# Fitting a minibinder to Desulfobacula bacteriohaemerythrin

How can a small helical protein cover hydrophobic side chains while satisfying the charged groups and exposed backbone around them? That is the problem posed by this site on bacteriohaemerythrin from Desulfobacula, where helices and loops mix all three.

Target sequence: MLEKIDWKQDYKIGIEEIDFQHQYFTLLINKLIDDLVEPKDDYYNCRLLEELSQYASFHFISEENRMIRCNYPFIEDHKDLHRNLISQLNDQINYFKMAKSTIEDIISFLTEWFLHHTVEKDHEFGEYFKETNKNVK

Starting 75-residue binder: NAVVDMYRQIYNRLKQVHKIVVDRARKTGSKFDIAYAKRFGRFLKRFYKMYQRAKRRARRKAAARSGLGGPAANQ

Predicted complex (target, then binder):
């Protein structure tokens, strides 16, 4: 009877593609937590962490593309944050591969760094998107 | 606040996992299962502190927004 983490309707920013990508990120977090119930071999965990890394890169490019189309004034700052987050995520994955960290450490990192960025900074863009579309019509 | 609610959901899921691994340690009595349950308990405590920090951060942001929207903007 394990309750899964859900990307609720009131978290959505109103950009359908980005909202779907946030929901898929939640699925990946659920997979990582499932691994804590029964410790799995490191090869599978490494594959899942690689999937997460590649997905984060894809998601950030999708956001940047939308920001370009909307002339989002803070796009260069946002791209810098994305680059730093991807670099830090890859460092965490390398520490895990070297047996210097655990899946628990990765979950803590994702929650404090990656999730804060995704929820807070994407929400700021969502507000800009709504205001720009209201005024452009 | 979506950040706080996501922390809450993750914490609740981790509590469920903790219950499972503790129950398994009781059933098996193995040294590995007992050690894992103890380490998970320490991780769960650390995560709870992270969740509490996120809640405090959200309350400070809400207070700052209320103070910035005061009567000066109407003058």

All structures here are computed, and every verdict on binding is a prediction from a modelled interface, not a measurement.

The binder meets the target with its first two helices. Each step makes substitutions in the binder and is compared with the baseline, the leading design at that point.

## Step 1: L14D and R53I

Q: Binder L14, in helix 1, rests against target I33, while R53, in helix 2, has no lasting partner. What do L14D and R53I do?

A: The modelled interface deteriorates sharply, and no reliable binding arrangement emerges. Burying a carboxylate beside isoleucine is a likely cost, although R53I may contribute.

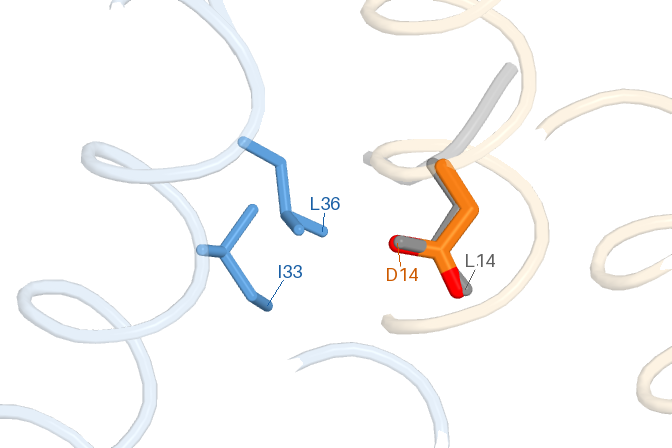
L14D near target I33 and L36, with the old side chain gray, the new one orange and target residues blue. These views use one predicted model apiece and draw its polar contacts as dashes; the description keeps to bonds found in a majority of the models.

## Step 2: R13A and Y36F

Q: Binder R13, in helix 1, touches target L2, K4 and I33, hydrogen-bonds to the E3 backbone and forms a salt bridge with D34. Binder Y36, in helix 2, touches target P39 and hydrogen-bonds to the L36 backbone. What follows from R13A and Y36F?

A: The modelled interface is essentially unchanged. A13 keeps only target I33, and F36 grazes L36 and E104. New contacts elsewhere, including binder R39 with target E104, may compensate, as may removing a positive charge near target K4.

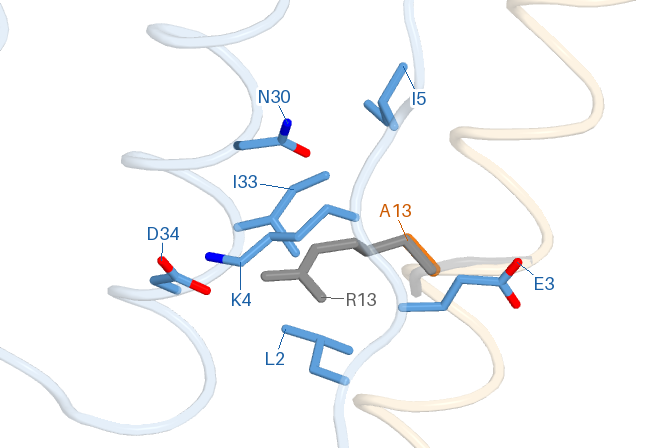
R13A with target residues L2 to I5, N30, I33 and D34.

## Step 3: A2I and K61E

Q: Binder A2, early in helix 1, touches target Y11, and K61, in helix 2, pairs with target E120. How do A2I and K61E fare?

A: The modelled interface improves, and both substitutions enter the baseline. I2 reaches target V119 as well as Y11, while E61 sits near the like charge of E120. Added hydrophobic contact plausibly outweighs the lost salt bridge, but neither substitution is tested alone.

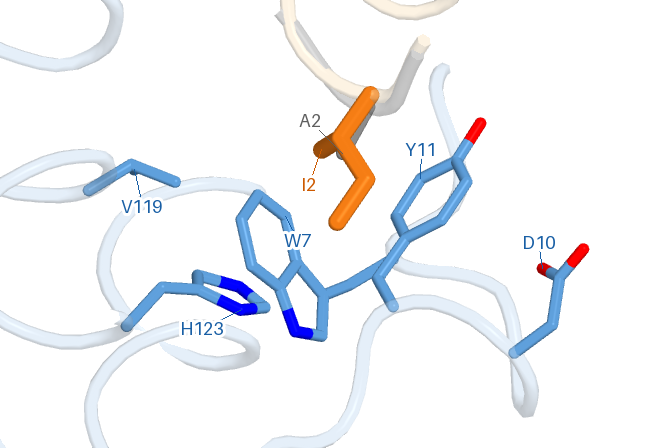
A2I with target W7, Y11, V119 and H123.

## Step 4: Y36V and F47L

Q: In helix 2, binder Y36 meets target L36 and P39, and F47 lies against target T111. What happens with Y36V and F47L?

A: The binder shifts, and the modelled interface deteriorates severely. V36 touches target E104, L47 only brushes L115, and helix 1 exchanges several contacts. The two rings may help seat the binder, though their roles cannot be separated.

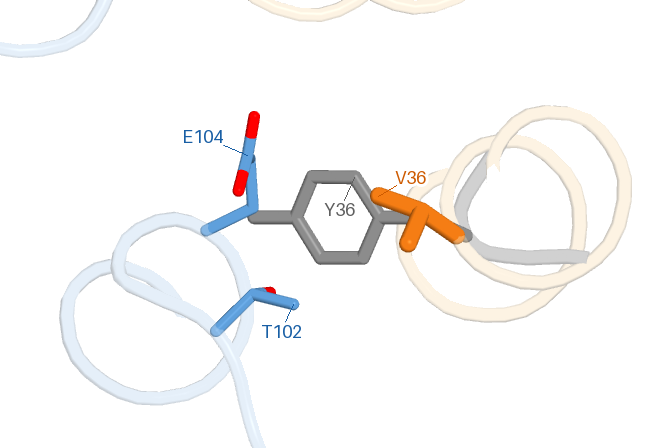
Y36V near target T102 and E104, with the old binder overlaid on the new pose.

## Step 5: R8A

Q: Binder R8, in helix 1, lies close to the positive charge of target K8. What does R8A change?

A: The modelled interface holds steady. A8 makes no persistent contact, and the salt bridge from binder D5 to target K8 disappears. Any repulsion was probably weak, or its relief is offset.

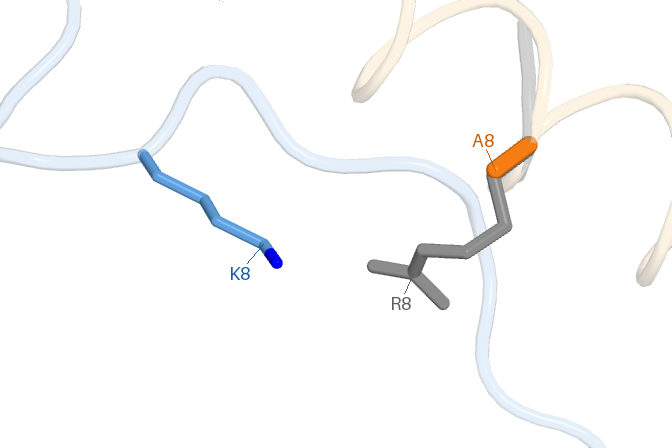
R8A beside target K8.

## Step 6: I10H and Q16W

Q: In helix 1, binder I10 contacts target I5 and T111, while Q16 touches target L2 and hydrogen-bonds to the E3 backbone. What comes of I10H and Q16W?

A: The modelled interface deteriorates. H10 meets target I29 and I33 instead, and W16 merely skims D34. A polar ring in hydrophobic surroundings and a lost backbone hydrogen bond are both plausible causes.

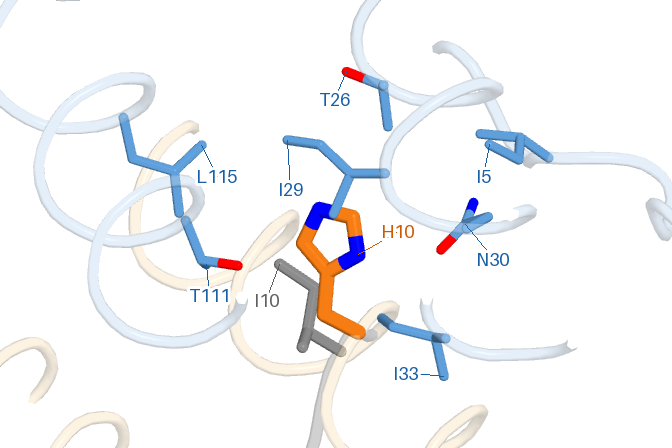
I10H among target I5, I29, I33, T111 and L115.

## Step 7: I20V and F32W

Q: Binder I20, in helix 1, touches target L2, whereas F32, in helix 2, has no regular partner. What is the effect of I20V and F32W?

A: Little changes in the modelled interface. V20 makes glancing contact with target V37, and W32 remains unengaged. Both positions appear peripheral enough to tolerate these changes in size.

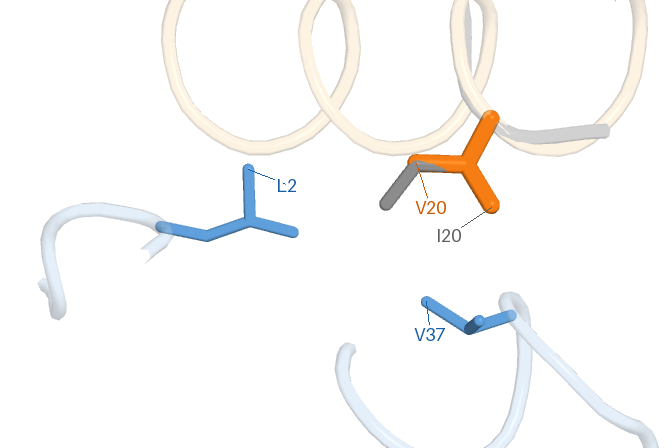
I20V with target L2 and V37.

## Step 8: I10R and F47Y

Q: Binder I10 and F47 meet target T111 from different helices, and I10 also touches target I5. How do I10R and F47Y turn out?

A: The modelled interface deteriorates drastically, leaving no dependable placement. Arginine brings charge into a largely nonpolar patch, and tyrosine adds a hydroxyl that needs room and a partner. Either could be responsible; steps 4 and 6 also suggest sensitivity here.

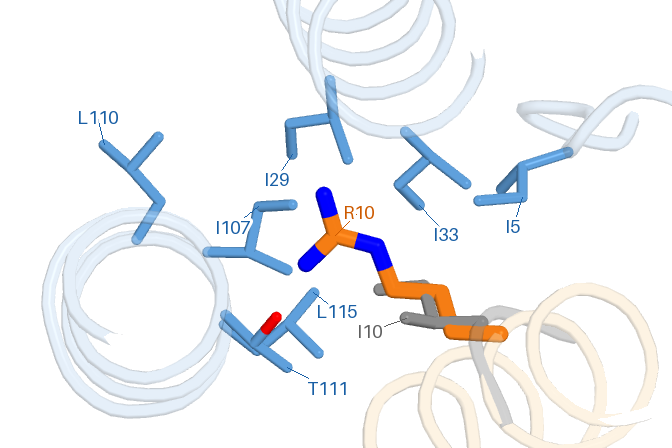
I10R overlaid on the earlier design's pose, near target I5, I33, I107, T111 and L115.

## Step 9: R57D

Q: Binder R57, in helix 2, hydrogen-bonds to target H116 and forms a salt bridge with E120. What does R57D do?

A: The modelled interface stays about level, although D57 keeps neither contact. Water competes well for exposed polar groups, which may explain why these bonds count for little.

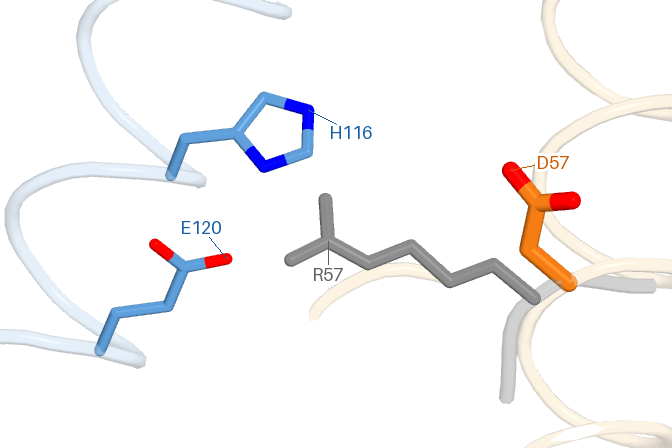
R57D with target H116 and E120.

## Step 10: Q9M and Y36F

Q: Binder Q9, in helix 1, touches target I5 and hydrogen-bonds to Y11 and the D6 backbone. Binder Y36 bonds to the target L36 backbone. What results from Q9M and Y36F?

A: The modelled interface deteriorates. M9 touches target K8 and Y11 without hydrogen bonding, F36 makes only faint contacts, and binder D5 loses its polar links to target K8 and Y11. Since Y36F was tolerated in step 2, albeit alongside another substitution, losing glutamine's amide is the likelier cause.

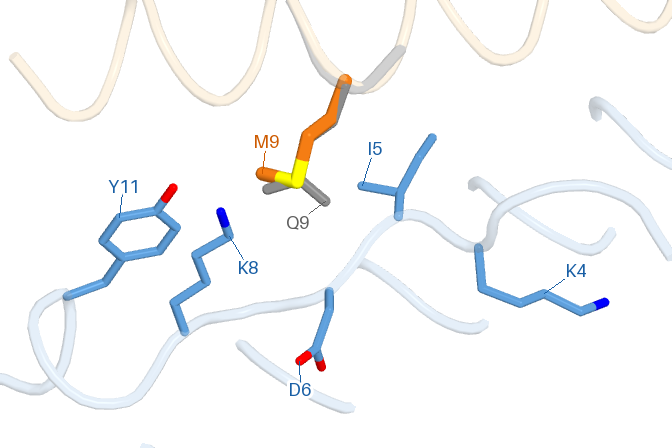
Q9M with target I5, D6, K8 and Y11.

## Step 11: D5W and M50H

Q: Binder D5, in helix 1, pairs with target K8 and hydrogen-bonds to Y11, while M50, in helix 2, rests on target S108. What do D5W and M50H bring?

A: The modelled interface deteriorates greatly. W5 contacts target I5, W7 and Y11, but binder M6 loses target I5 and Y11, and binder Q9 loses its backbone bond. H50 scarcely reaches target E112. Tryptophan may crowd out its neighbours, though M50H could share the blame.

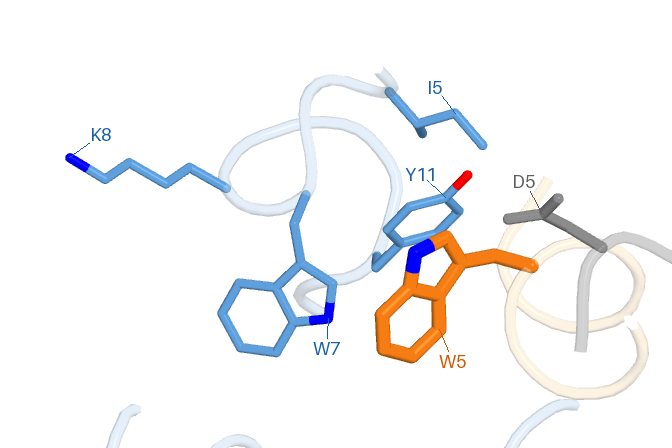
D5W with target I5, W7, K8 and Y11.

## Step 12: F32Q

Q: Binder F32, in helix 2, has no consistent contact with the target. What happens with F32Q?

A: There is no appreciable change in the modelled interface. Q32 is likewise unengaged. Together with step 7, this suggests that the position accepts aromatic and polar residues alike.

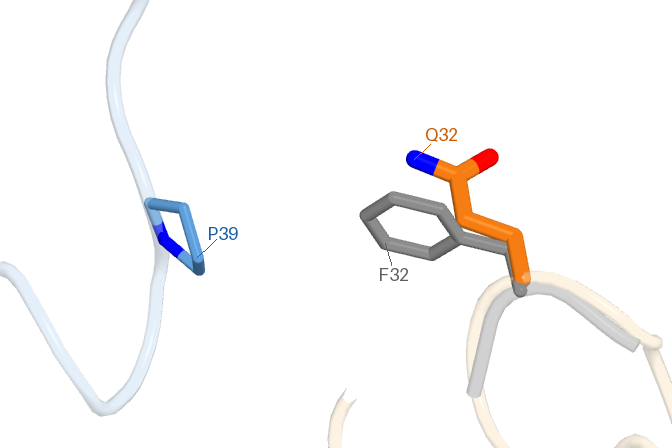
F32Q near target P39.

## Step 13: R13K

Q: Binder R13 touches target L2 to I5 and I33, bonds to the E3 backbone and pairs with D34, but lies near positively charged K4. How does R13K fare?

A: The modelled interface improves, and K13 joins the baseline. It keeps the bonds to target E3 and D34, adds a hydrogen bond to N30 and no longer lies close to K4. Binder V17 and I20 also gain hydrophobic contacts. Lysine's compact charged tip seems to retain arginine's benefits without its drawbacks, whereas alanine in step 2 gave up both.

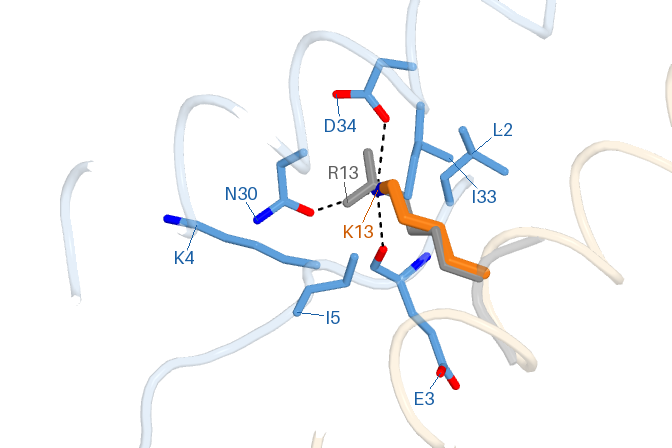
R13K with target residues L2 to I5, N30, I33 and D34.

## Step 14: R39E and F40V

Q: In helix 2, binder R39 forms a salt bridge with target E104, and F40 leans on target L36. What follows from R39E and F40V?

A: The modelled interface is much as before. E39 sits against like-charged target E104, which V40 just reaches. Binder Y36 and F43 gain contact with target L36, and F43 with I107 too, perhaps making up the loss.

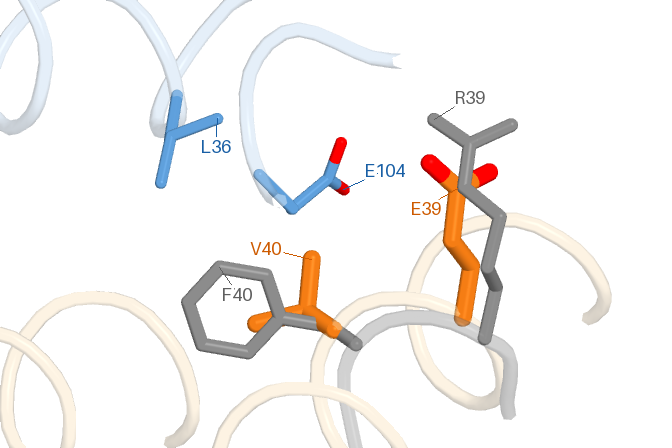
R39E and F40V with target L36 and E104.

## Step 15: Q9S and R39A

Q: Binder Q9 hydrogen-bonds to target Y11 and the D6 backbone, and R39 pairs with target E104. What is the effect of Q9S and R39A?

A: The modelled interface deteriorates. S9 retains only target I5, A39 has no partner, and binder D5 again loses its polar links. Step 14 tolerated losing the R39 salt bridge, so the likelier explanation is that serine is too short to replace glutamine.

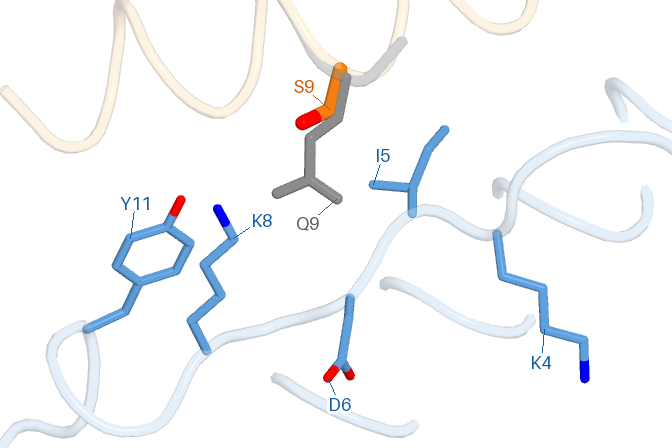
Q9S with target I5, D6, K8 and Y11.

## Step 16: N1S and P71S

Q: Neither binder N1, at the chain's start, nor P71, in helix 3, stays in contact with the target. What do N1S and P71S do?

A: The modelled interface remains comparable. Neither serine engages the target, which probably explains the result, though binder V3 loses contact with target V119.

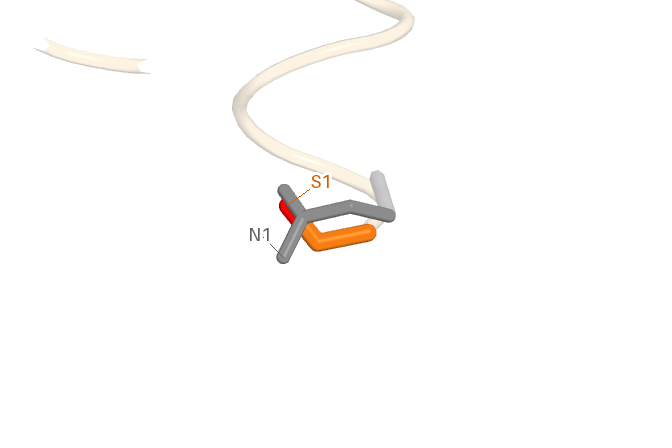
N1S, with no target residue close enough to be drawn.

## What this target wants from a binder

The best design comes from step 13 and carries A2I, R13K and K61E. Its modelled interface is far better than the starting one and is predicted with confidence.

Final sequence: NIVVDMYRQIYNKLKQVHKIVVDRARKTGSKFDIAYAKRFGRFLKRFYKMYQRAKRRARREAAARSGLGGPAANQ

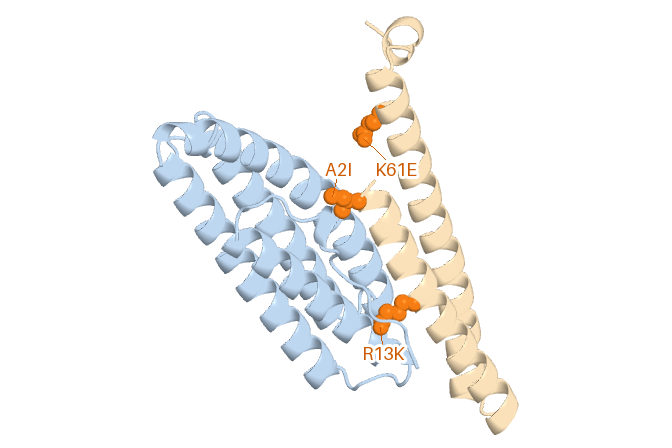
The final complex, with the target pale blue, the binder pale orange and side chains that differ from the start as orange spheres.

The predictions favor a hydrophobic centre, with binder M6, I10, L14, V17 and F47 covering target I5, W7, I33, L36, V37, T111 and L115. Isoleucine at binder position 2 extends this cover across target Y11 and V119. An aromatic residue at binder position 36 also appears useful.

Beside that centre, they favor polar side chains of the right reach. Binder K13 has the clearest support, linking the target's E3 backbone, N30 and D34. Binder Q9 and D5 appear to work together around target D6, K8 and Y11. Binder positions 8, 32 and 57 tolerate the changes tried, and the outer salt bridges seem dispensable.

The predictions argue against charged or polar residues at binder positions 10 and 14, bulk at position 5, losing the amide at position 9, and shrinking the rings at 36 and 47 together. Each of these warnings is an inference from paired substitutions.